A binder at this site on MazF, a toxin-family protein from the Patescibacteria group, faced a mixed surface: leucines and valines lay among lysines, acidic side chains and backbone groups. Covering the nonpolar parts meant also accommodating polar neighbours that would otherwise bond with water.

Target sequence: MFYKIILIDFAFAESNNSKLRPALTLTKPSKQFGDLIVAAITSNILRKPQPGDVRIEKDDQDFVKTGLKTSSIIRLNKLVTIHVSRVKNELGVLPQKYHMNIHKGIKAVLSLS

Starting nanobody (VHH): QVKLEESGGGSVQAGGSLRLSCAASGHIGNVGEVGWFRQVPGKEREGVARINQVFKYPWYADSVRDRFTISQDNAKNTVYLQMNSLKLEDTAIYYCTLQLVNLPGPYSYHTVWGQGTQVTVSS

This is the structural model for those sequences.
């Protein structure tokens, strides 16, 4: 599976266009339309746990591979489809040790058995 | 520190073609996106074509789609814009851009701009 950690431009609706947010890619862009599905990432690690949350700790040996600044949560209950033109940078990749957690989280959020 | 040098601009009759080049030199960091913008005097700058380095997916403004092609030669740190079937409205100053990512650190980037090259299309 294709798990990149990227910076995306959420600011198209309004406000400051320089504001970027980290996200996890869940698909490659389609060749015809350039769309991909991403999951939001938040540094608010004190939020109440939700189904599909996958926590990444800064003190994990592999954390540097993510390019994230601090401990973060991948929010698999917050998926969006974006056009590839909103992808501004790649921060890093999700270490393989988390890949099964992503799979399990997606199944939980989508009520798959 | 990073310097962009455009070339290939000039004058051409409508229906003609030009190929712009943008060579990057200096210590090139982590590149997120490369592209071309243009500006008609008195109007705002507009994006023309971009290549996202994360997915190598090209984007084109509607006004140039199917006429312009962006490409790159990674070995030469060079980006190209092939402009075919040129129209009067394509007359503008064309700027090459590089988006450089600041890693690790705040989620930020900065954009390096070339000095621009004039493209003039006449009837």
């Amino acid at each position: 599976m294709f798990y990149k950690i990227i910076l995306i431009d959420f600011a198209f609706a309004e406000s400051n266009n320089s504001k970027l947010r980290p996200a996890l890619t869940l698909t490659k862009p389609s060749k015809q339309f350039g769309d991909l599905i991403v999951a939001a990432i938040t540094s608010n690690i004190l939020r109440k746990p939700q189904p599909g949350d996958v926590r990444i700790e800064k003190d994990d040996q592999d954390f540097v591979k993510t390019g994230l600044k601090t401990s973060s949560i991948i929010r698999l209950n917050k998926l969006v489809t974006i056009h590839v033109s909103r992808v501004k940078n790649e921060l890093g990749v999700l270490p393989q040790k988390y890949h099964m957690n992503i799979h399990k989280g997606i199944k939980a959020v989508l009520s798959l058995s | 520190q990073v310097k962009l040098e455009e070339s290939g601009g000039g004058s051409v009759q409508a229906g003609g073609s030009l190929r712009l080049s943008c060579a990057a030199s200096g210590h090139i960091g982590n590149v997120g996106e490369v592209g071309w913008f243009r500006q008609v005097p008195g109007k705002e700058r507009e994006g023309v074509a971009r290549i996202n380095q994360v997915f190598k997916y090209p984007w084109y403004a509607d006004s140039v789609r199917d006429r312009f092609t962006i490409s790159q030669d990674n070995a030469k740190n060079t980006v190209y814009l092939q402009m075919n079937s040129l129209k009067l409205e394509d007359t503008a100053i064309y700027y090459c851009t590089l988006q450089l990512v600041n890693l690790p650190g705040p989620y930020s980037y900065h954009t390096v701009w070339g000095q621009g090259t004039q493209v003039t299309v006449s009837s």

All structures and binding outcomes here were computed, not measured. Residues are numbered sequentially along each chain, without an antibody scheme, and every mutation was in the binder.

## Round 1: V101H and Y109W

V101H with Y109W decreased predicted affinity relative to the start. The binder's V101 had rested against target N89, and its Y109 against target L20. The variant could not be placed reliably, so crowding by the larger side chains was only a possible explanation. The start remained the running best.

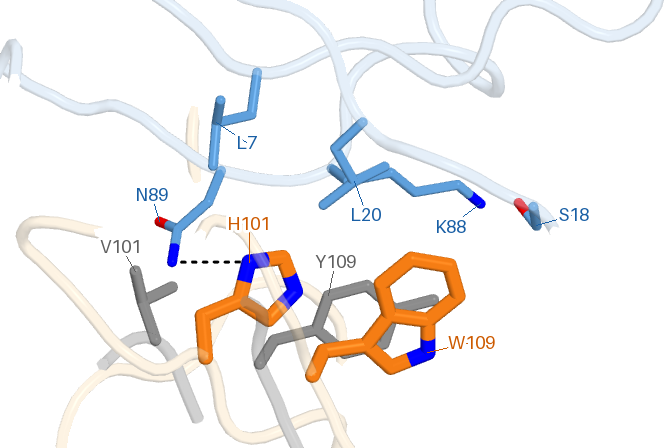
V101H and Y109W near target L20, K88 and N89, with old side chains gray, new ones orange and target residues blue. In every panel, a dashed line is a polar contact in that particular model; the discussion ignores those that don't recur across predictions.

## Round 2: Y107L and S108T

Y107L and S108T were predicted to improve binding and were carried forward. In CDR3, Y107 had contacted target L7, P22, K69 and L91 and hydrogen-bonded to the K69 backbone. Leucine instead lay against L7 and L20, forming a main-chain hydrogen bond with L20. Binder T108 grazed target S18 and L20, while binder L103 lost target L91. The backbone pairing may have outweighed the losses, although neither mutation was tested alone.

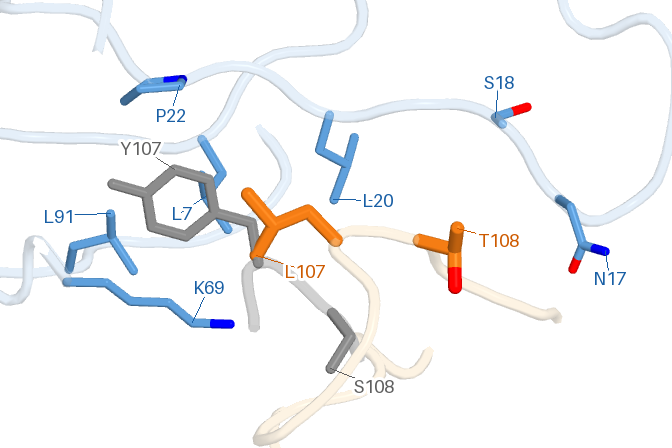
Y107L and S108T with target L7, S18, L20, P22, K69 and L91.

## Round 3: N52L and Y109H

Combining N52L with Y109H was predicted to destabilize the complex severely. N52, in CDR2, had hydrogen-bonded to the backbone of target V84 and V87, and binder Y109 to target D9. No dependable pose emerged, but leucine's side chain cannot form hydrogen bonds, and the shorter histidine might have missed D9.

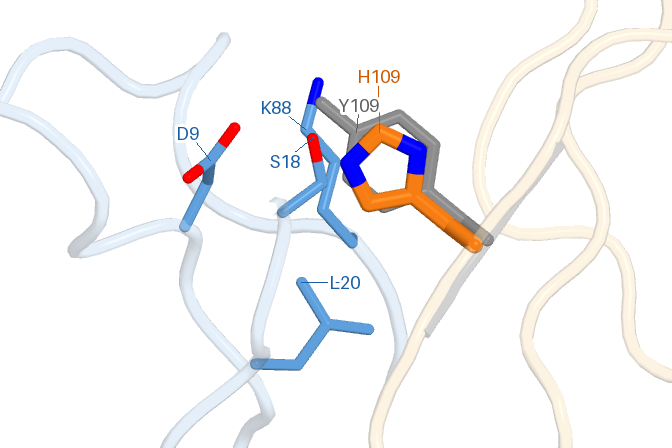
Y109H with target D9, S18, L20 and K88.

## Round 4: N30R and F55D

With N30R and F55D, predicted affinity fell sharply. Binder N30 had only brushed target N89, whereas binder F55 had nestled among target F2, K4, P29, L36, V84 and V87. Placing a carboxylate in that largely nonpolar pocket was the likelier fault, though the variant's placement was uncertain.

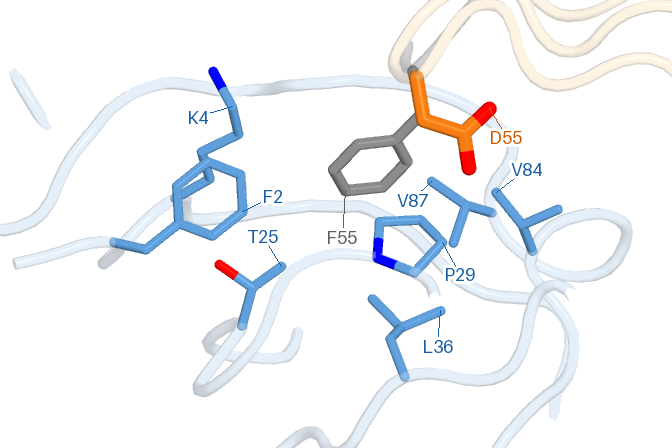
F55D, laid onto the earlier design's pose, among target F2, K4, P29, L36, V84 and V87.

## Round 5: L103F and T108V

The CDR3 pair L103F and T108V was predicted to impair binding. Both original residues had been peripheral, L103 near target N89 and T108 near target S18 and L20. Without a reliable new pose, these faint contacts did not explain the loss.

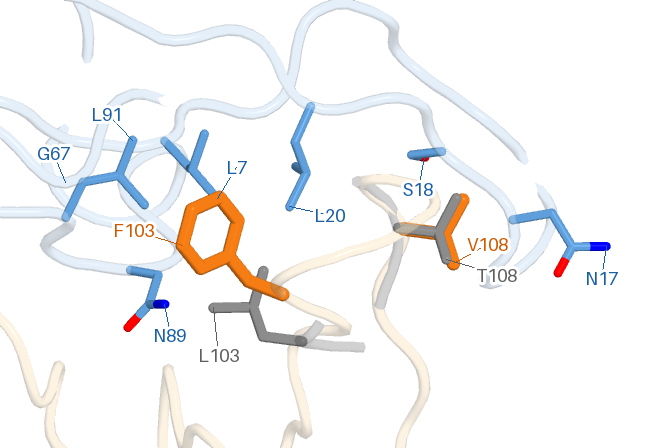
L103F and T108V near target S18, L20, N89 and L91.

## Round 6: G32R and F55W

G32R plus F55W greatly decreased predicted affinity, and the binder's position became uncertain. G32, in CDR1, had skimmed target V87 and K88, where arginine would add bulk and like charge. Tryptophan kept position 55 aromatic but may have been too large for its pocket.

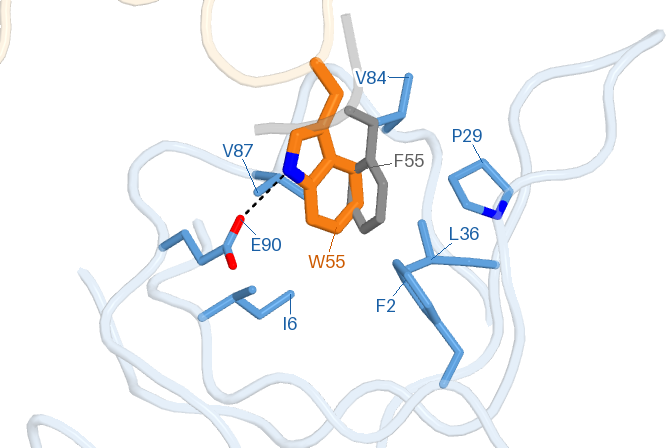
F55W among target F2, P29, L36, V84 and V87.

## Round 7: R50H and P104R

R50H and P104R were predicted to stabilize the complex and entered the running best. Binder R50 had grazed target S85, but neither new side chain touched the target consistently, suggesting an indirect effect. Elsewhere, binder Y109 gained a main-chain hydrogen bond with target S18, and L103 settled against target N89. Binder Y57 and L107 lost packing with target P29 and L20, respectively.

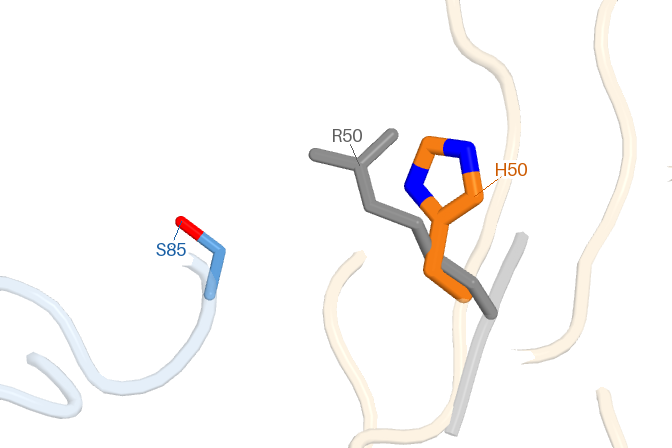
R50H beside target S85.

## Round 8: E33L and L107Y

After E33L and L107Y, predicted affinity increased, and both were kept. The restored tyrosine spread across target L7, L20, K69 and L91 while retaining the L20 backbone bond that the starting tyrosine had lacked. Having both features plausibly helped, although binder L103 loosened from target N89. L33, like the glutamate before it, only brushed target S85 and K88, and its share could not be separated.

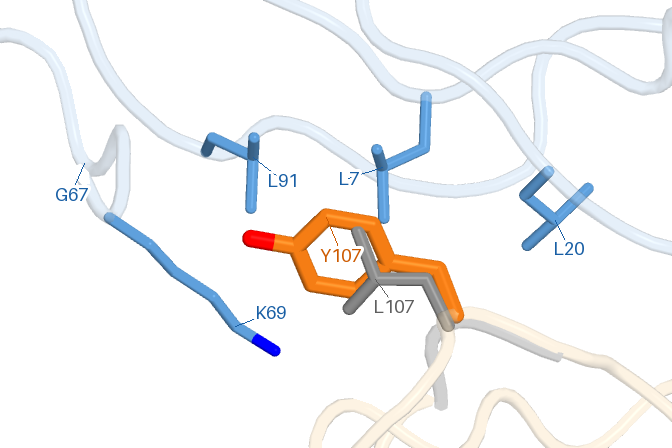
L107Y with target L7, L20, K69 and L91.

## Round 9: Y57L and Y109N

Y57L together with Y109N was predicted to impair binding. In CDR2, Y57 had hydrogen-bonded to the backbone of target K31 and G34; leucine merely contacted P29 and V84. N109 bonded to target S18 and still touched L20, but no longer reached D9 or K88. Binder Q99 also lost packing against K88. Both tyrosines appeared useful for carrying a polar tip on a long, flat side chain.

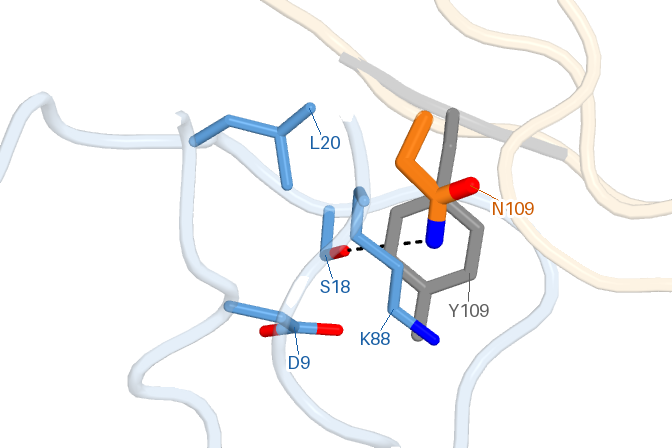
Y109N with target D9, S18, L20 and K88.

## Round 10: Y57V and Y107Q

Y57V and Y107Q lowered predicted affinity. V57 retained only target V84. Q107 preserved the backbone bond to target L20 and contact with L7 and K69, but gave up packing on L20 and L91. New contacts from binder H50 to target S85 and binder T108 to target S18 apparently did not compensate.

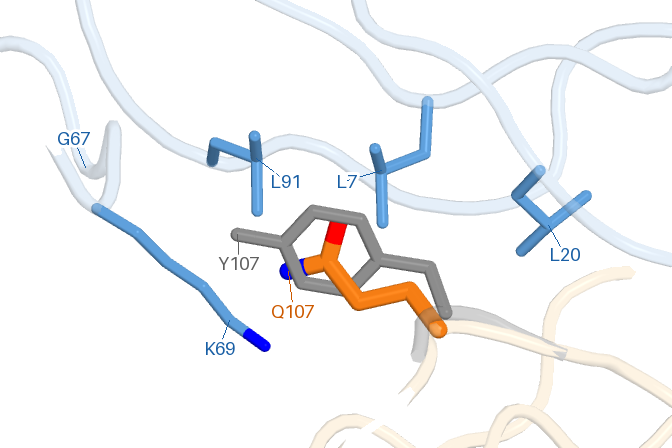
Y107Q with target L7, L20, K69 and L91.

## Round 11: F55R and Y57T

F55R with Y57T was predicted to destabilize the complex greatly. No trustworthy arrangement was found. Arginine would have brought charge into the phenylalanine's nonpolar pocket, near target K4, while threonine was probably too short to reach the backbone of target K31 and G34.

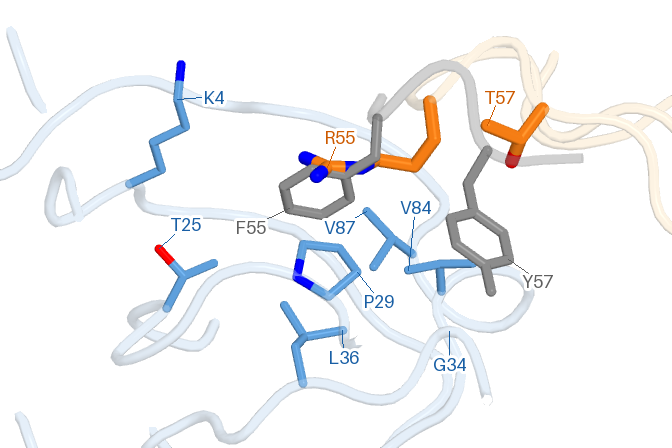
F55R and Y57T near target K4, P29, G34, L36 and V84.

## Round 12: N52R and Y57R

N52R and Y57R caused a large decrease in predicted affinity. R52 exchanged hydrogen bonds to the backbone of target V84 and V87 for bonding to that of S85, and sat near the like-charged K88. R57 held the target's K31 backbone but lost G34. Binder Q99 also released target K88, and Y109 lost its backbone bond with target S18, suggesting that the disturbance spread into CDR3.

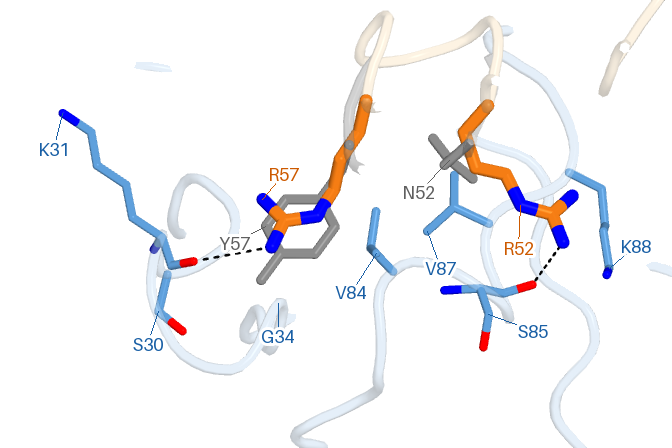
N52R and Y57R with target K31, G34, V84, S85, V87 and K88.

## Round 13: L33K and L103Y

L33K and L103Y were predicted to impair binding severely. Both leucines had made only glancing contacts, and the variant could not be positioned with confidence. Repulsion between the new lysine and target K88 was plausible, as was crowding by tyrosine near target N89 and L91.

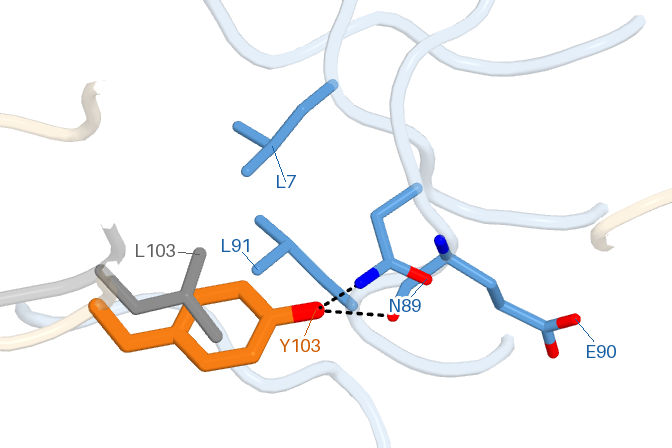
L103Y near target L7, N89, E90 and L91.

## Round 14: P58I and Q99E

P58I and Q99E increased predicted affinity and joined the running best. In CDR3, Q99 had hydrogen-bonded to target K88; the similarly shaped glutamate kept the packing and formed a salt bridge. Position 58 made no lasting target contact before or after, so charge pairing was the likelier cause, though it was not isolated.

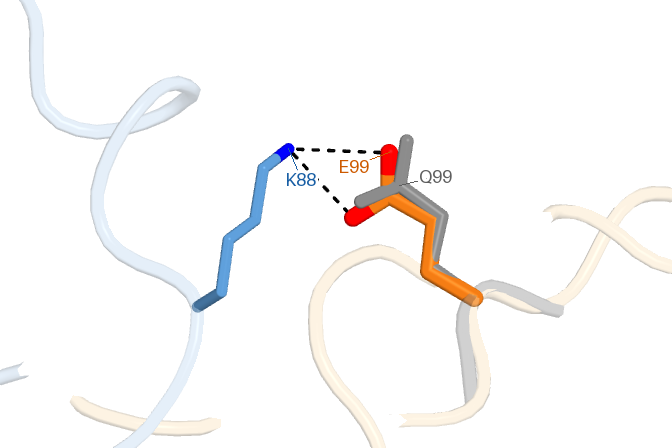
Q99E beside target K88.

## Round 15: G32E and G105M

With G32E and G105M, predicted affinity dropped steeply. Binder G105 had hydrogen-bonded through its backbone to target K69, and G32 had lain near target K88. The new pose was unreliable. Variants carrying either charge at position 32 had now fared badly, hinting at limited room, though each carried a second mutation.

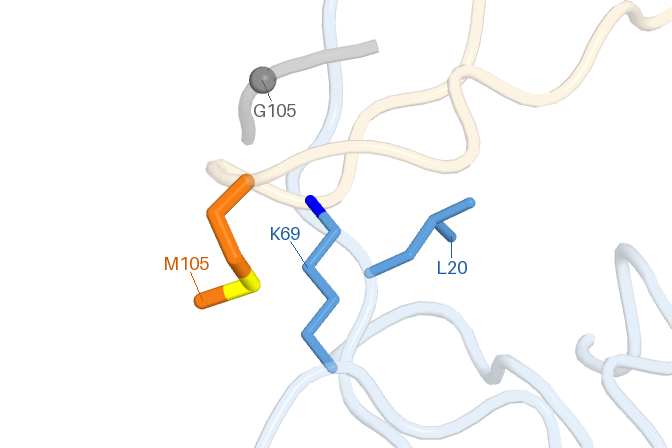
G105M, laid onto the earlier design's pose, near target L20 and K69.

## Round 16: N52L and G105Q

N52L plus G105Q was predicted to destabilize the complex strongly. L52 lay against target V84, S85 and V87, and Q105 against target K69, but both positions lost their hydrogen bonds. Simple contact seemed a poor substitute for those polar interactions.

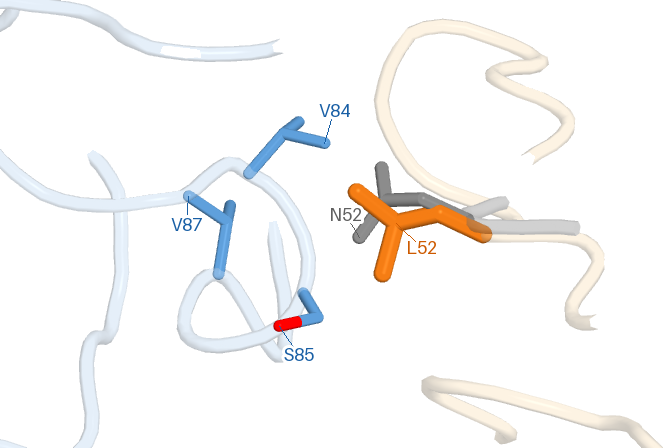
N52L with target V84, S85 and V87.

## The resulting design

The design from round 14 was the overall best, with a confidently modelled interface and predicted affinity far above the start. It carried E33L, R50H, P58I, Q99E, P104R and S108T, with position 107 returned to tyrosine.

Final sequence: QVKLEESGGGSVQAGGSLRLSCAASGHIGNVGLVGWFRQVPGKEREGVAHINQVFKYIWYADSVRDRFTISQDNAKNTVYLQMNSLKLEDTAIYYCTLELVNLRGPYTYHTVWGQGTQVTVSS

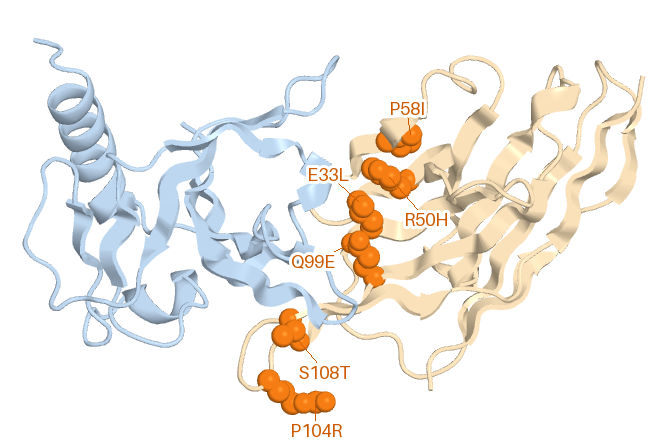
The whole final complex, with the target pale blue, the binder pale orange and side chains that differ from the start as orange spheres.

In the binder's CDR2, the predictions favored phenylalanine at 55 for the nonpolar pocket, a small amide at 52 for the backbone of target V84 and V87, and tyrosine at 57 to reach that of K31 and G34. In CDR3, they favored a carboxylate at 99 facing target K88, and tyrosines at 107 and 109 that combined broad packing with main-chain bonds to target L20 and S18, with Y109 also reaching target D9.

Because mutations came in pairs, the warnings remained inferences. The predictions disfavored charge or extra bulk at binder position 55, leucine at 52, smaller replacements for the tyrosines at 57 and 109, larger residues at G32 and G105, aromatic rings at 103, and positive charge near target K88.